# An antibody Fv against bacterial 7,8-dihydroneopterin aldolase

A glutamate on one strand of bacterial 7,8-dihydroneopterin aldolase faced three charged side chains of the starting antibody: an arginine, a lysine and another glutamate. The rest of the site spread over strands, a helical face and nearby loops. All structures and binding effects here were computed, and none of the antibodies was made or tested.

Target sequence: MGIITVSGIKLYAYHGCMQEEAKIGSDYEVDIMIESDLSKAAMSDNLKQTVDYVAVNKIVTEEMAIRSNLLEHVVQRIIAKLTNNHPEIVFMEVSVAKLNPPINGNVNRVVVTEFFEKPLDDLQ

Starting Fv: VH: QVQLVQSGAEVKKPGSSVKVSCKASGGTFSNHALSWVRQAPGQGLEWMGRIMPRSGTTNYAQKFQGRVTITADKSTSTAYMELSSLRSEDTAVYYCARSKGVIKGDLYIETMDVWGQGTAVTVSS VL: DIQMTQSPSSLSASVGDRVTITCRASQSIYNFLSWYQQKPGKAPKLLIYAADNLESGVPSRFSGSGSGTDFTLTITSLQPEDFATYYCQQNLAKPYTFGQGTKVEIK

This is the structural model for those sequences.
């Protein structure tokens, strides 16, 4: 099992339900932790097919550039894209934070966190 | 043949707490989110929160934040939901439900595919 | 929170009837919608996930459709065992809210 953590991916993006959010945008921070089963890559001697931080950053950047009304939607797109491209992933945590969101109460950030867990039946 | 078996019915006084257990068998425990949903008599379903047993991370509906605690014991494949400061309005059947994730197109979608039998909790003075 | 509104709240139908239940979300939930069946005294049972995918073991007379804000559950030939309450649920944003339910009763 291998663990990759990519923390503090800073992006500017245009997510949100408000028309002003689509025009002005906001600063975002993305954090991802991935656990991978590397046994198949080791057997094939093809480590270039394993997930690495370059691939993670590329996918995050691409998906965050596609506007969504809800942060939950973009998180689920990131999960799907990473798991489709990297079947060795067995667990993943994705957090997307909108910094200084336009909500009442002087909130510093709003964070959406989602998980992927590969069923053990698929691992056997 | 995943099964979720919950603890038995409880009668509680206002102001007390209840802790309901949910034991999984016949499948994986740590690889599935587990949610708690309640149903007051004659009413619909209300999602309370969930736990990811592998990481221990929880999410709670704001309505229950501060009163609900969801935990998991991977060694016994058992999740727990504790609701404190009980009121008569908390009288309900409490369900645990296991989730599965599916890929559809470019989206990862969670759904609650296996449900426990429910635990009736009555809060009366 | 995303509000889920089912219509109708109840309906009466005969065996063999085609039954249609609708569910509307207060904002787009894309295809993050599940349908459940609940009989009195029993836990809910998953019927449809991802708006239109039939869960394993569910009869083919059940189908789901829709995306965005408007969704439909259809039973093409109602059977005696289908008299129950049906719930939709959005699975996009926490809390994962349910519709208020639709009770299907025998006529």
């Amino acid at each position: 099992m291998g663990i990759i953590t990519v923390s503090g991916i800073k992006l500017y993006a245009y997510h949100g339900c408000m028309q002003e959010e689509a025009k002005i945008g906001s600063d975002y921070e993305v954090d991802i932790m991935i656990e991978s089963d590397l046994s198949k890559a080791a057997m094939s001697d093809n480590l270039k097919q394993t997930v690495d931080y370059v691939a993670v950053n590329k996918i995050v950047t691409e998906e965050m550039a596609i506007r969504s009304n809800l942060l939950e939607h973009v998180v689920q797109r990131i999960i799907a894209k990473l798991t489709n491209n990297h079947p060795e992933i067995v667990f993943m945590e994705v957090s997307v934070a909108k910094l200084n969101p336009p909500i009442n109460g002087n909130v510093n950030r709003v964070v959406v966190t989602e998980f992927f867990e590969k069923p053990l039946d698929d691992l056997q | 043949q995943v099964q979720l078996v919950q603890s038995g019915a409880e009668v509680k006084k206002p102001g007390s707490s209840v802790k309901v257990s949910c034991k999984a068998s016949g499948g994986t425990f740590s690889n599935h989110a587990l949610s708690w949903v309640r149903q007051a008599p004659g009413q619909g379903l209300e999602w309370m929160g969930r736990i990811m047993p592998r990481s221990g991370t929880t999410n709670y509906a704001q309505k229950f934040q501060g009163r609900v605690t969801i935990t998991a014991d991977k060694s016994t494949s058992t999740a727990y939901m504790e609701l404190s400061s009980l009121r008569s309005e908390d009288t309900a059947v409490y369900y645990c439900a296991r989730s599965k994730g599916v890929i559809k197109g470019d989206l990862y979608i969670e759904t609650m595919d296996v449900w426990g039998q429910g635990t009736a909790v009555t809060v009366s003075s | 929170d995303i509000q889920m509104t089912q219509s109708p709240s109840s309906l009466s139908a005969s065996v063999g009837d085609r039954v249609t239940i609708t569910c509307r979300a207060s904002q787009s939930i894309y295809n993050f919608l599940s349908w459940y069946q609940q009989k009195p005294g029993k836990a809910p049972k998953l019927l449809i996930y991802a708006a239109d995918n039939l869960e394993s073991g569910v009869p083919s007379r059940f189908s789901g459709s829709g995306s965005g804000t408007d969704f439909t559950l259809t039973i093409t030939s109602l059977q005696p065992e289908d008299f129950a309450t049906y719930y939709c649920q959005q699975n996009l944003a926490k809390p994962y809210t349910f519709g208020q339910g639709t009770k299907v009763e025998i006529k």

H: marks heavy-chain residues and L: light-chain residues, numbered sequentially along each chain rather than by an antibody scheme. Residues without a prefix belong to the target. Each mutation was made on the working design, the best one up to that point, and judged against it.

## His73 and Glu35

The first design carried L:Tyr30Arg in CDR-L1, where the tyrosine had rested against His73. It was expected to be a weaker binder, and the starting Fv remained the working design. No reliable binding mode emerged. A flexible, charged chain was probably a poor substitute for a flat ring beside the histidine.

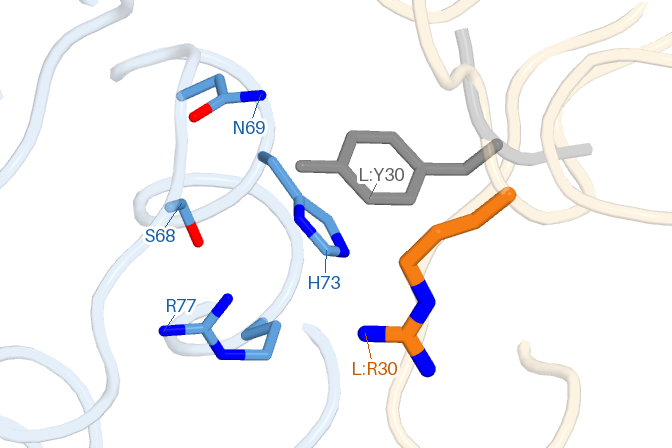
L:Tyr30Arg near Ser68, Asn69, His73 and Arg77, with the old side chain in gray, the new one in orange and target residues in blue. These views use one predicted model apiece and draw its polar contacts as dashes; the discussion ignores those that don't recur across predictions.

In CDR-H2, H:Arg54His replaced an arginine that formed a salt bridge with Glu35 and lay against Phe91 and Glu117. The predicted effect was neutral, and the mutation was not kept. The histidine hydrogen-bonded to Glu35 and still touched Phe91, though not Glu117, while H:His32 gained contact with Pro119. A polar partner for Glu35 apparently served about as well as a fully charged one.

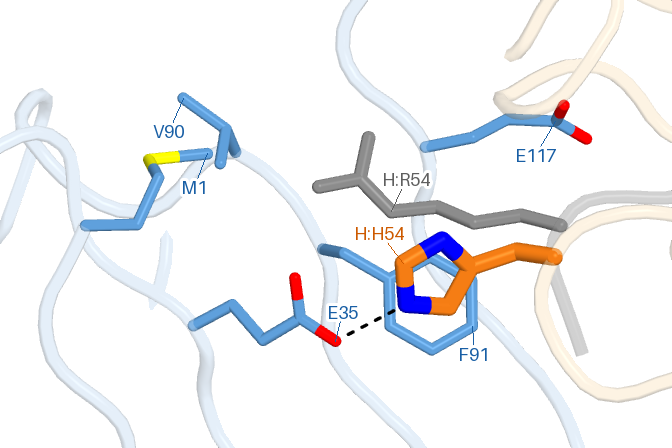
H:Arg54His with Met1, Glu35, Val90, Phe91 and Glu117.

## The helical face and Leu70

H:Tyr108Leu changed a CDR-H3 residue that contacted Ile79, Ala80 and Phe116 and made a backbone-to-backbone hydrogen bond with Gln76. This design scored below the working design and was dropped. Its placement on the target was uncertain. Leucine was hydrophobic too, but perhaps lacked the reach and flat surface to span helix and strand.

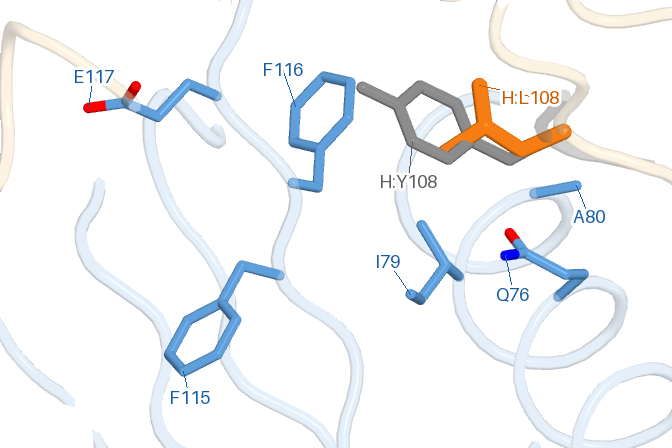
H:Tyr108Leu with Gln76, Ile79, Ala80, Phe115, Phe116 and Glu117.

L:Leu92Ile swapped one isomer for another in CDR-L3, where the leucine sat against Leu70, Glu72 and His73. The result was expected to be a much stronger binder and became the working design. Isoleucine touched the same three residues, while H:Asn31 lost contact with Leu120 and H:Tyr108 with Ala80. These contacts did not explain the gain. Branching closer to the backbone may have improved the fit or steadied the loop.

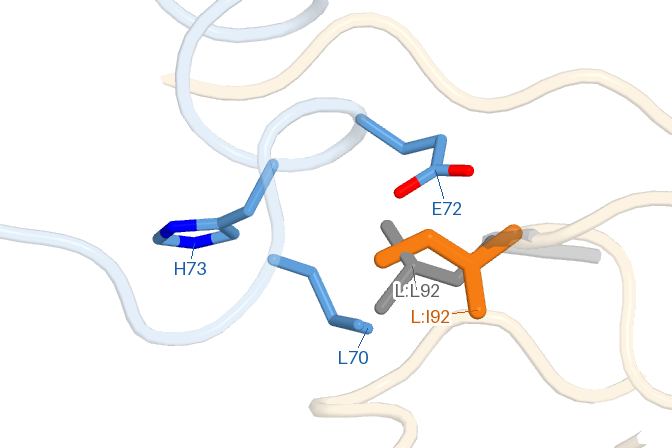
L:Leu92Ile with Leu70, Glu72 and His73.

In this working design, L:Tyr30 lay against Leu70 and His73 and hydrogen-bonded to the backbone of Asn69. L:Tyr30Ile put a shorter, nonpolar side chain there. The predicted effect was strongly negative, so the tyrosine stayed. The complex could not be modelled with confidence. Isoleucine had neither a ring nor a side-chain hydrogen-bonding group, and either loss could have mattered.

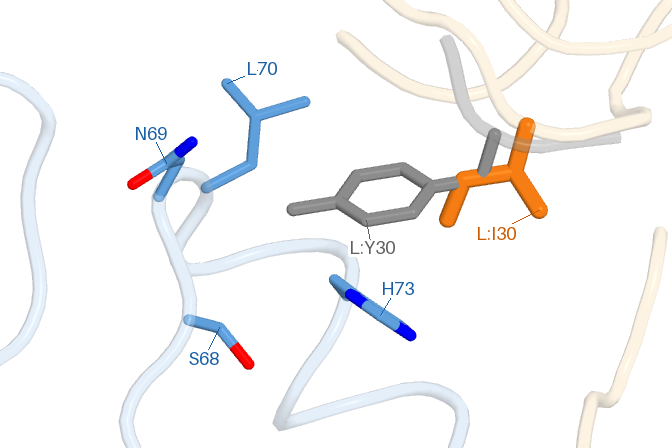
L:Tyr30Ile with Ser68, Asn69, Leu70 and His73.

L:Ile92Asp introduced a carboxylate where isoleucine met Leu70, Glu72 and His73. It scored far below the working design, which kept its isoleucine. No dependable pose was found. Aspartate would have offered Leu70 little nonpolar surface and brought a like charge close to Glu72.

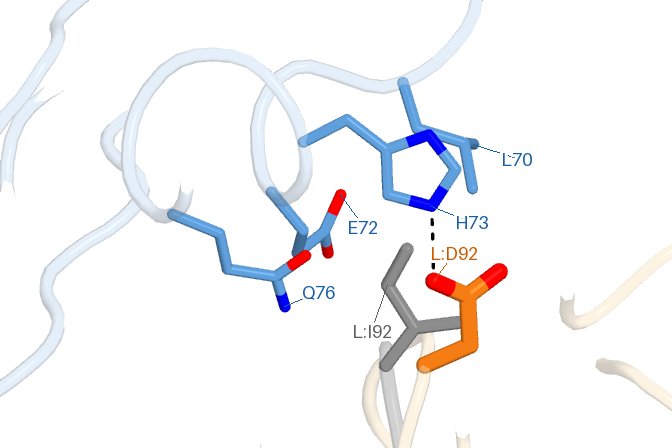
L:Ile92Asp with Leu70, Glu72, His73 and Gln76.

## The strand bearing Glu114 and Phe116

L:Tyr96Arg altered a CDR-L3 tyrosine that hydrogen-bonded to Glu114. The design scored level with the working design and was not adopted. Arginine formed a salt bridge with Glu114. H:Arg50 gained a hydrogen bond to the Thr113 backbone and contact with Phe115, and H:Met52 traded Glu117 for Phe91. Since Glu114 already paired with H:Arg50 and L:Lys94, a third positive charge may have had little to add.

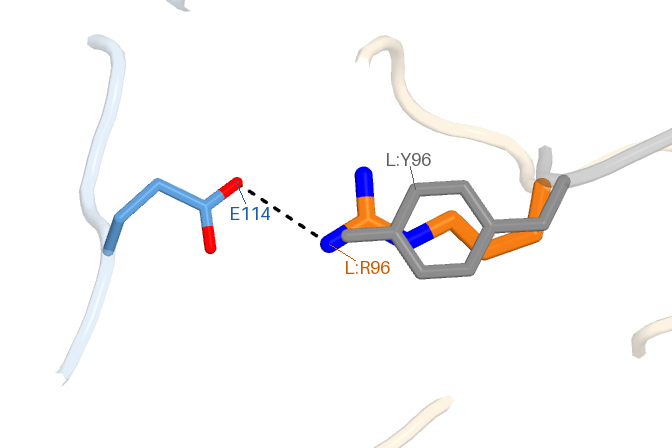
L:Tyr96Arg with Glu114.

H:Tyr108Ile returned to the tyrosine that now touched Ile79 and Phe116 and retained its backbone bond with Gln76. The change was computed to be highly unfavorable and was discarded. As with leucine, the model gave no trustworthy arrangement, which suggested that a short aliphatic side chain could not fill the ring's place.

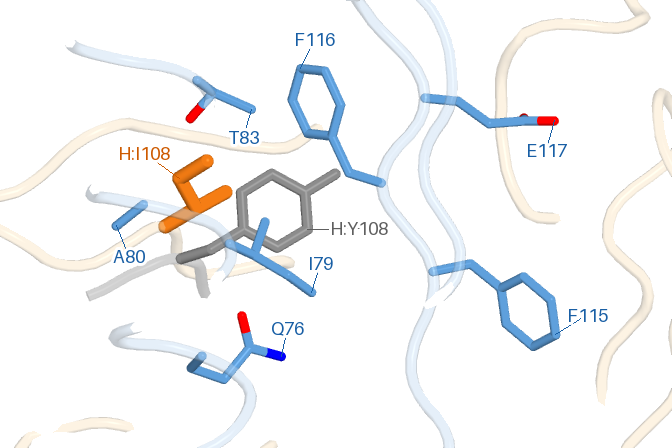
H:Tyr108Ile with Gln76, Ile79, Ala80, Thr83, Phe115, Phe116 and Glu117.

L:Lys94Asp reversed the charge of a CDR-L3 lysine that formed a salt bridge with Glu114. A much weaker binder was expected, and the lysine was retained. The variant had no well-defined pose. Attraction had probably turned to repulsion at a glutamate that already had the acidic H:Glu110 nearby.

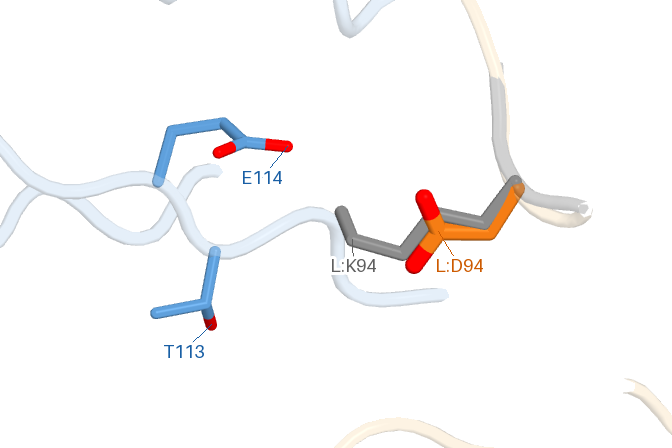
L:Lys94Asp laid onto the earlier design's pose, with Thr113 and Glu114.

## The target loops and the helix around Gln76

L:Gln27Trp enlarged a CDR-L1 residue that only grazed Cys17 and Leu70. The predicted effect was negative, and the working design was unchanged. Tryptophan did settle against both residues, so the contacts did not account for the decline. Extra contact at the rim was no guarantee of a better prediction.

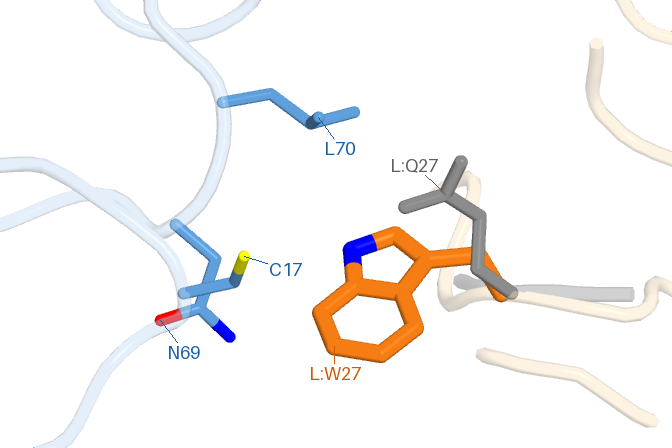
L:Gln27Trp with Cys17, Asn69 and Leu70.

L:Tyr30Lys placed an amine where the tyrosine engaged Leu70, His73 and the Asn69 backbone. This design fell far below the working design in score and was set aside. Its binding mode was unresolved. Lysine and arginine could donate hydrogen bonds and isoleucine was hydrophobic, so the likeliest common shortcoming was the missing aromatic ring.

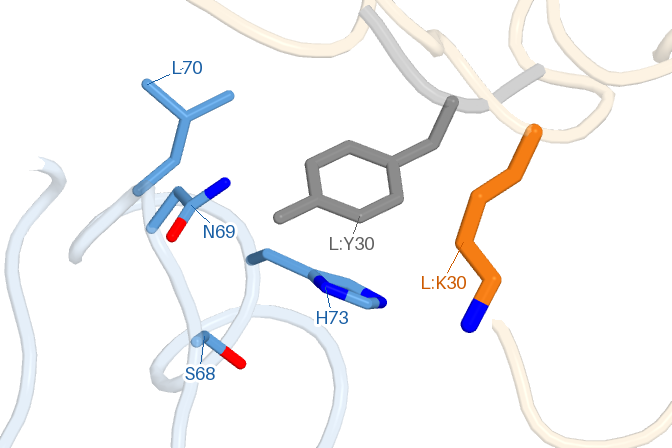
L:Tyr30Lys with Ser68, Asn69, Leu70 and His73.

H:Tyr108Phe removed only the hydroxyl from the residue that met Ile79, Phe116 and the Gln76 backbone. It was computed to be unfavorable and was not carried forward. Phenylalanine preserved those contacts and added Ala80, while H:Ile103 shifted from Ala80 to Asn84. Unlike the aliphatic replacements it gave a credible pose, suggesting that the ring supported the binding mode. The contacts did not show why the hydroxyl helped.

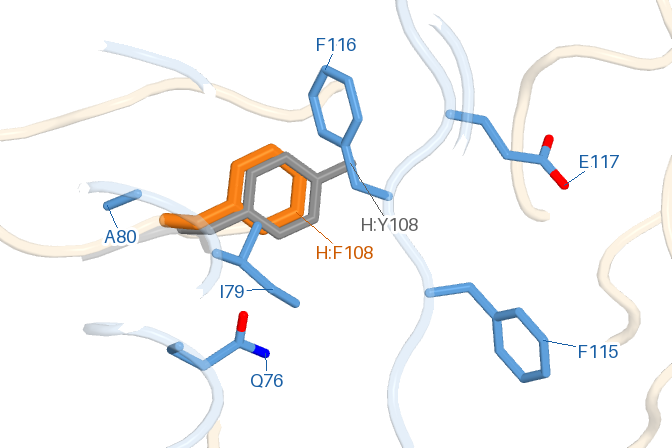
H:Tyr108Phe with Gln76, Ile79, Ala80, Phe115, Phe116 and Glu117.

L:Phe32Leu exchanged the CDR-L1 ring lying against Gln76 for a branched chain. The predicted effect was large and negative, so the phenylalanine remained. The Fv could not be placed reliably. A flat ring may have covered the glutamine in a way that leucine could not.

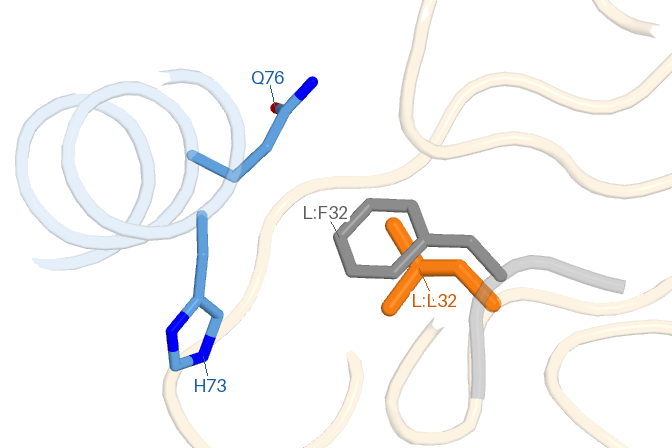
L:Phe32Leu with His73 and Gln76.

H:Leu107Arg added a charge at a CDR-H3 leucine nestled against His73, Gln76 and Arg77. The design was expected to be a far weaker binder and was abandoned. No convincing complex was obtained. The longer side chain may have crowded the helix and been repelled by Arg77.

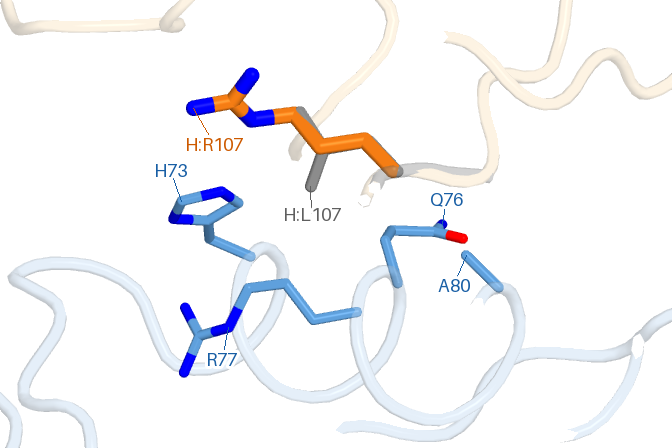
H:Leu107Arg with His73, Gln76, Arg77 and Ala80.

## CDR-H3 beside Ala80 and Glu114

H:Ile103His put a polar ring in place of an isoleucine that touched only Ala80. It was computed to be favorable and joined L:Leu92Ile in the working design. Histidine kept the Ala80 contact and hydrogen-bonded to Thr83. H:Tyr108 regained Ala80, although H:His32 lost its backbone hydrogen bond to Glu117. The gain plausibly came from a side chain suited to both the alanine's methyl group and the threonine's hydroxyl.

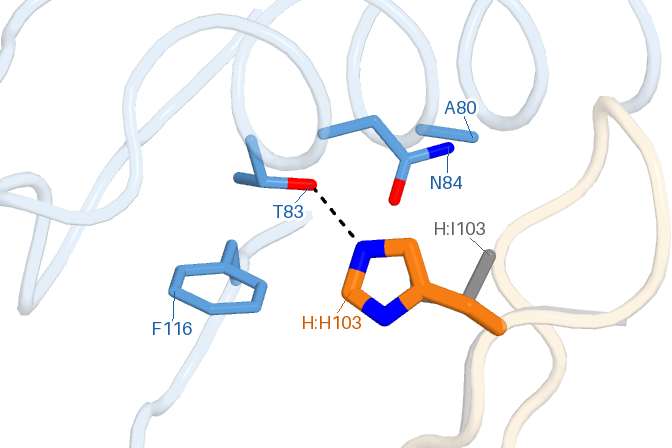
H:Ile103His with Ala80, Thr83, Asn84 and Phe116.

H:Glu110Ile removed the negative charge that sat close to Glu114. The design scored far below the working design, and the glutamate stayed. The modelled pose was unreliable, and the interface contacts offered no explanation, since relieving a like-charge pair might have been expected to help. The glutamate may have shaped CDR-H3 or balanced the antibody's nearby positive charges.

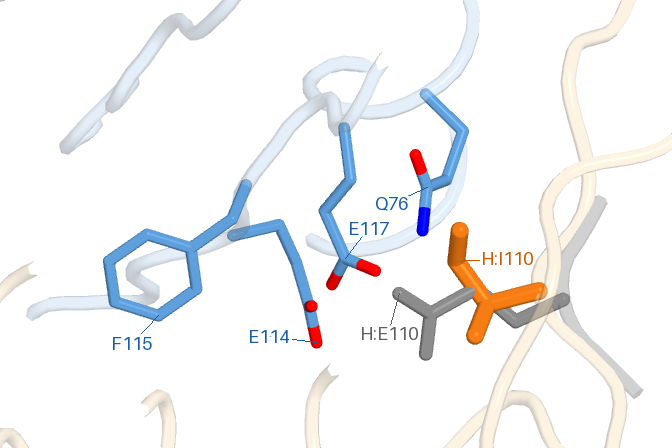
H:Glu110Ile laid onto the earlier design's pose, with Gln76, Glu114, Phe115 and Glu117.

## The resulting complex

The best design carried L:Leu92Ile and H:Ile103His. It was expected to be a much stronger binder than the starting Fv, and its interface was predicted with moderate confidence.

Final Fv: VH: QVQLVQSGAEVKKPGSSVKVSCKASGGTFSNHALSWVRQAPGQGLEWMGRIMPRSGTTNYAQKFQGRVTITADKSTSTAYMELSSLRSEDTAVYYCARSKGVHKGDLYIETMDVWGQGTAVTVSS VL: DIQMTQSPSSLSASVGDRVTITCRASQSIYNFLSWYQQKPGKAPKLLIYAADNLESGVPSRFSGSGSGTDFTLTITSLQPEDFATYYCQQNIAKPYTFGQGTKVEIK

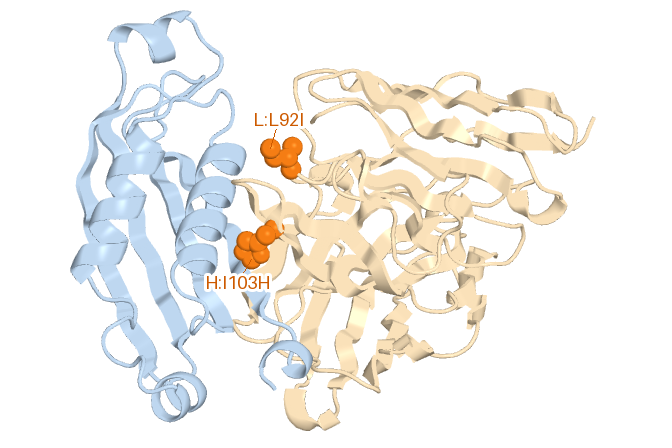
The whole final complex, with the target in pale blue, the Fv in pale orange and the side chains that differ from the start as orange spheres.

## What the target wanted

Along the helical face and its neighbors, the predictions favored aromatic rings: tyrosine at L:30 by Asn69, Leu70 and His73, phenylalanine at L:32 on Gln76, and tyrosine at H:108 across Ile79, Ala80 and Phe116. Between them they favored aliphatic side chains, with isoleucine over leucine at L:92 and leucine at H:107. At H:103 they preferred histidine, which could touch Ala80 while bonding to Thr83.

On the strands, the predictions favored lysine at L:94 opposite Glu114, with glutamate left in place at H:110. Tyrosine and arginine served about equally at L:96, as did arginine and histidine at H:54. H:Arg50 paired with Glu114, and H:Met52 and H:Thr57 lay against Phe115, but these were never varied.

The predictions argued against shrinking the rings or removing the hydroxyl of H:Tyr108, and against placing aspartate beside Glu72 or Glu114, arginine beside Arg77, or tryptophan at L:27. They also disfavored replacing H:Glu110 with isoleucine merely to remove an apparent charge conflict.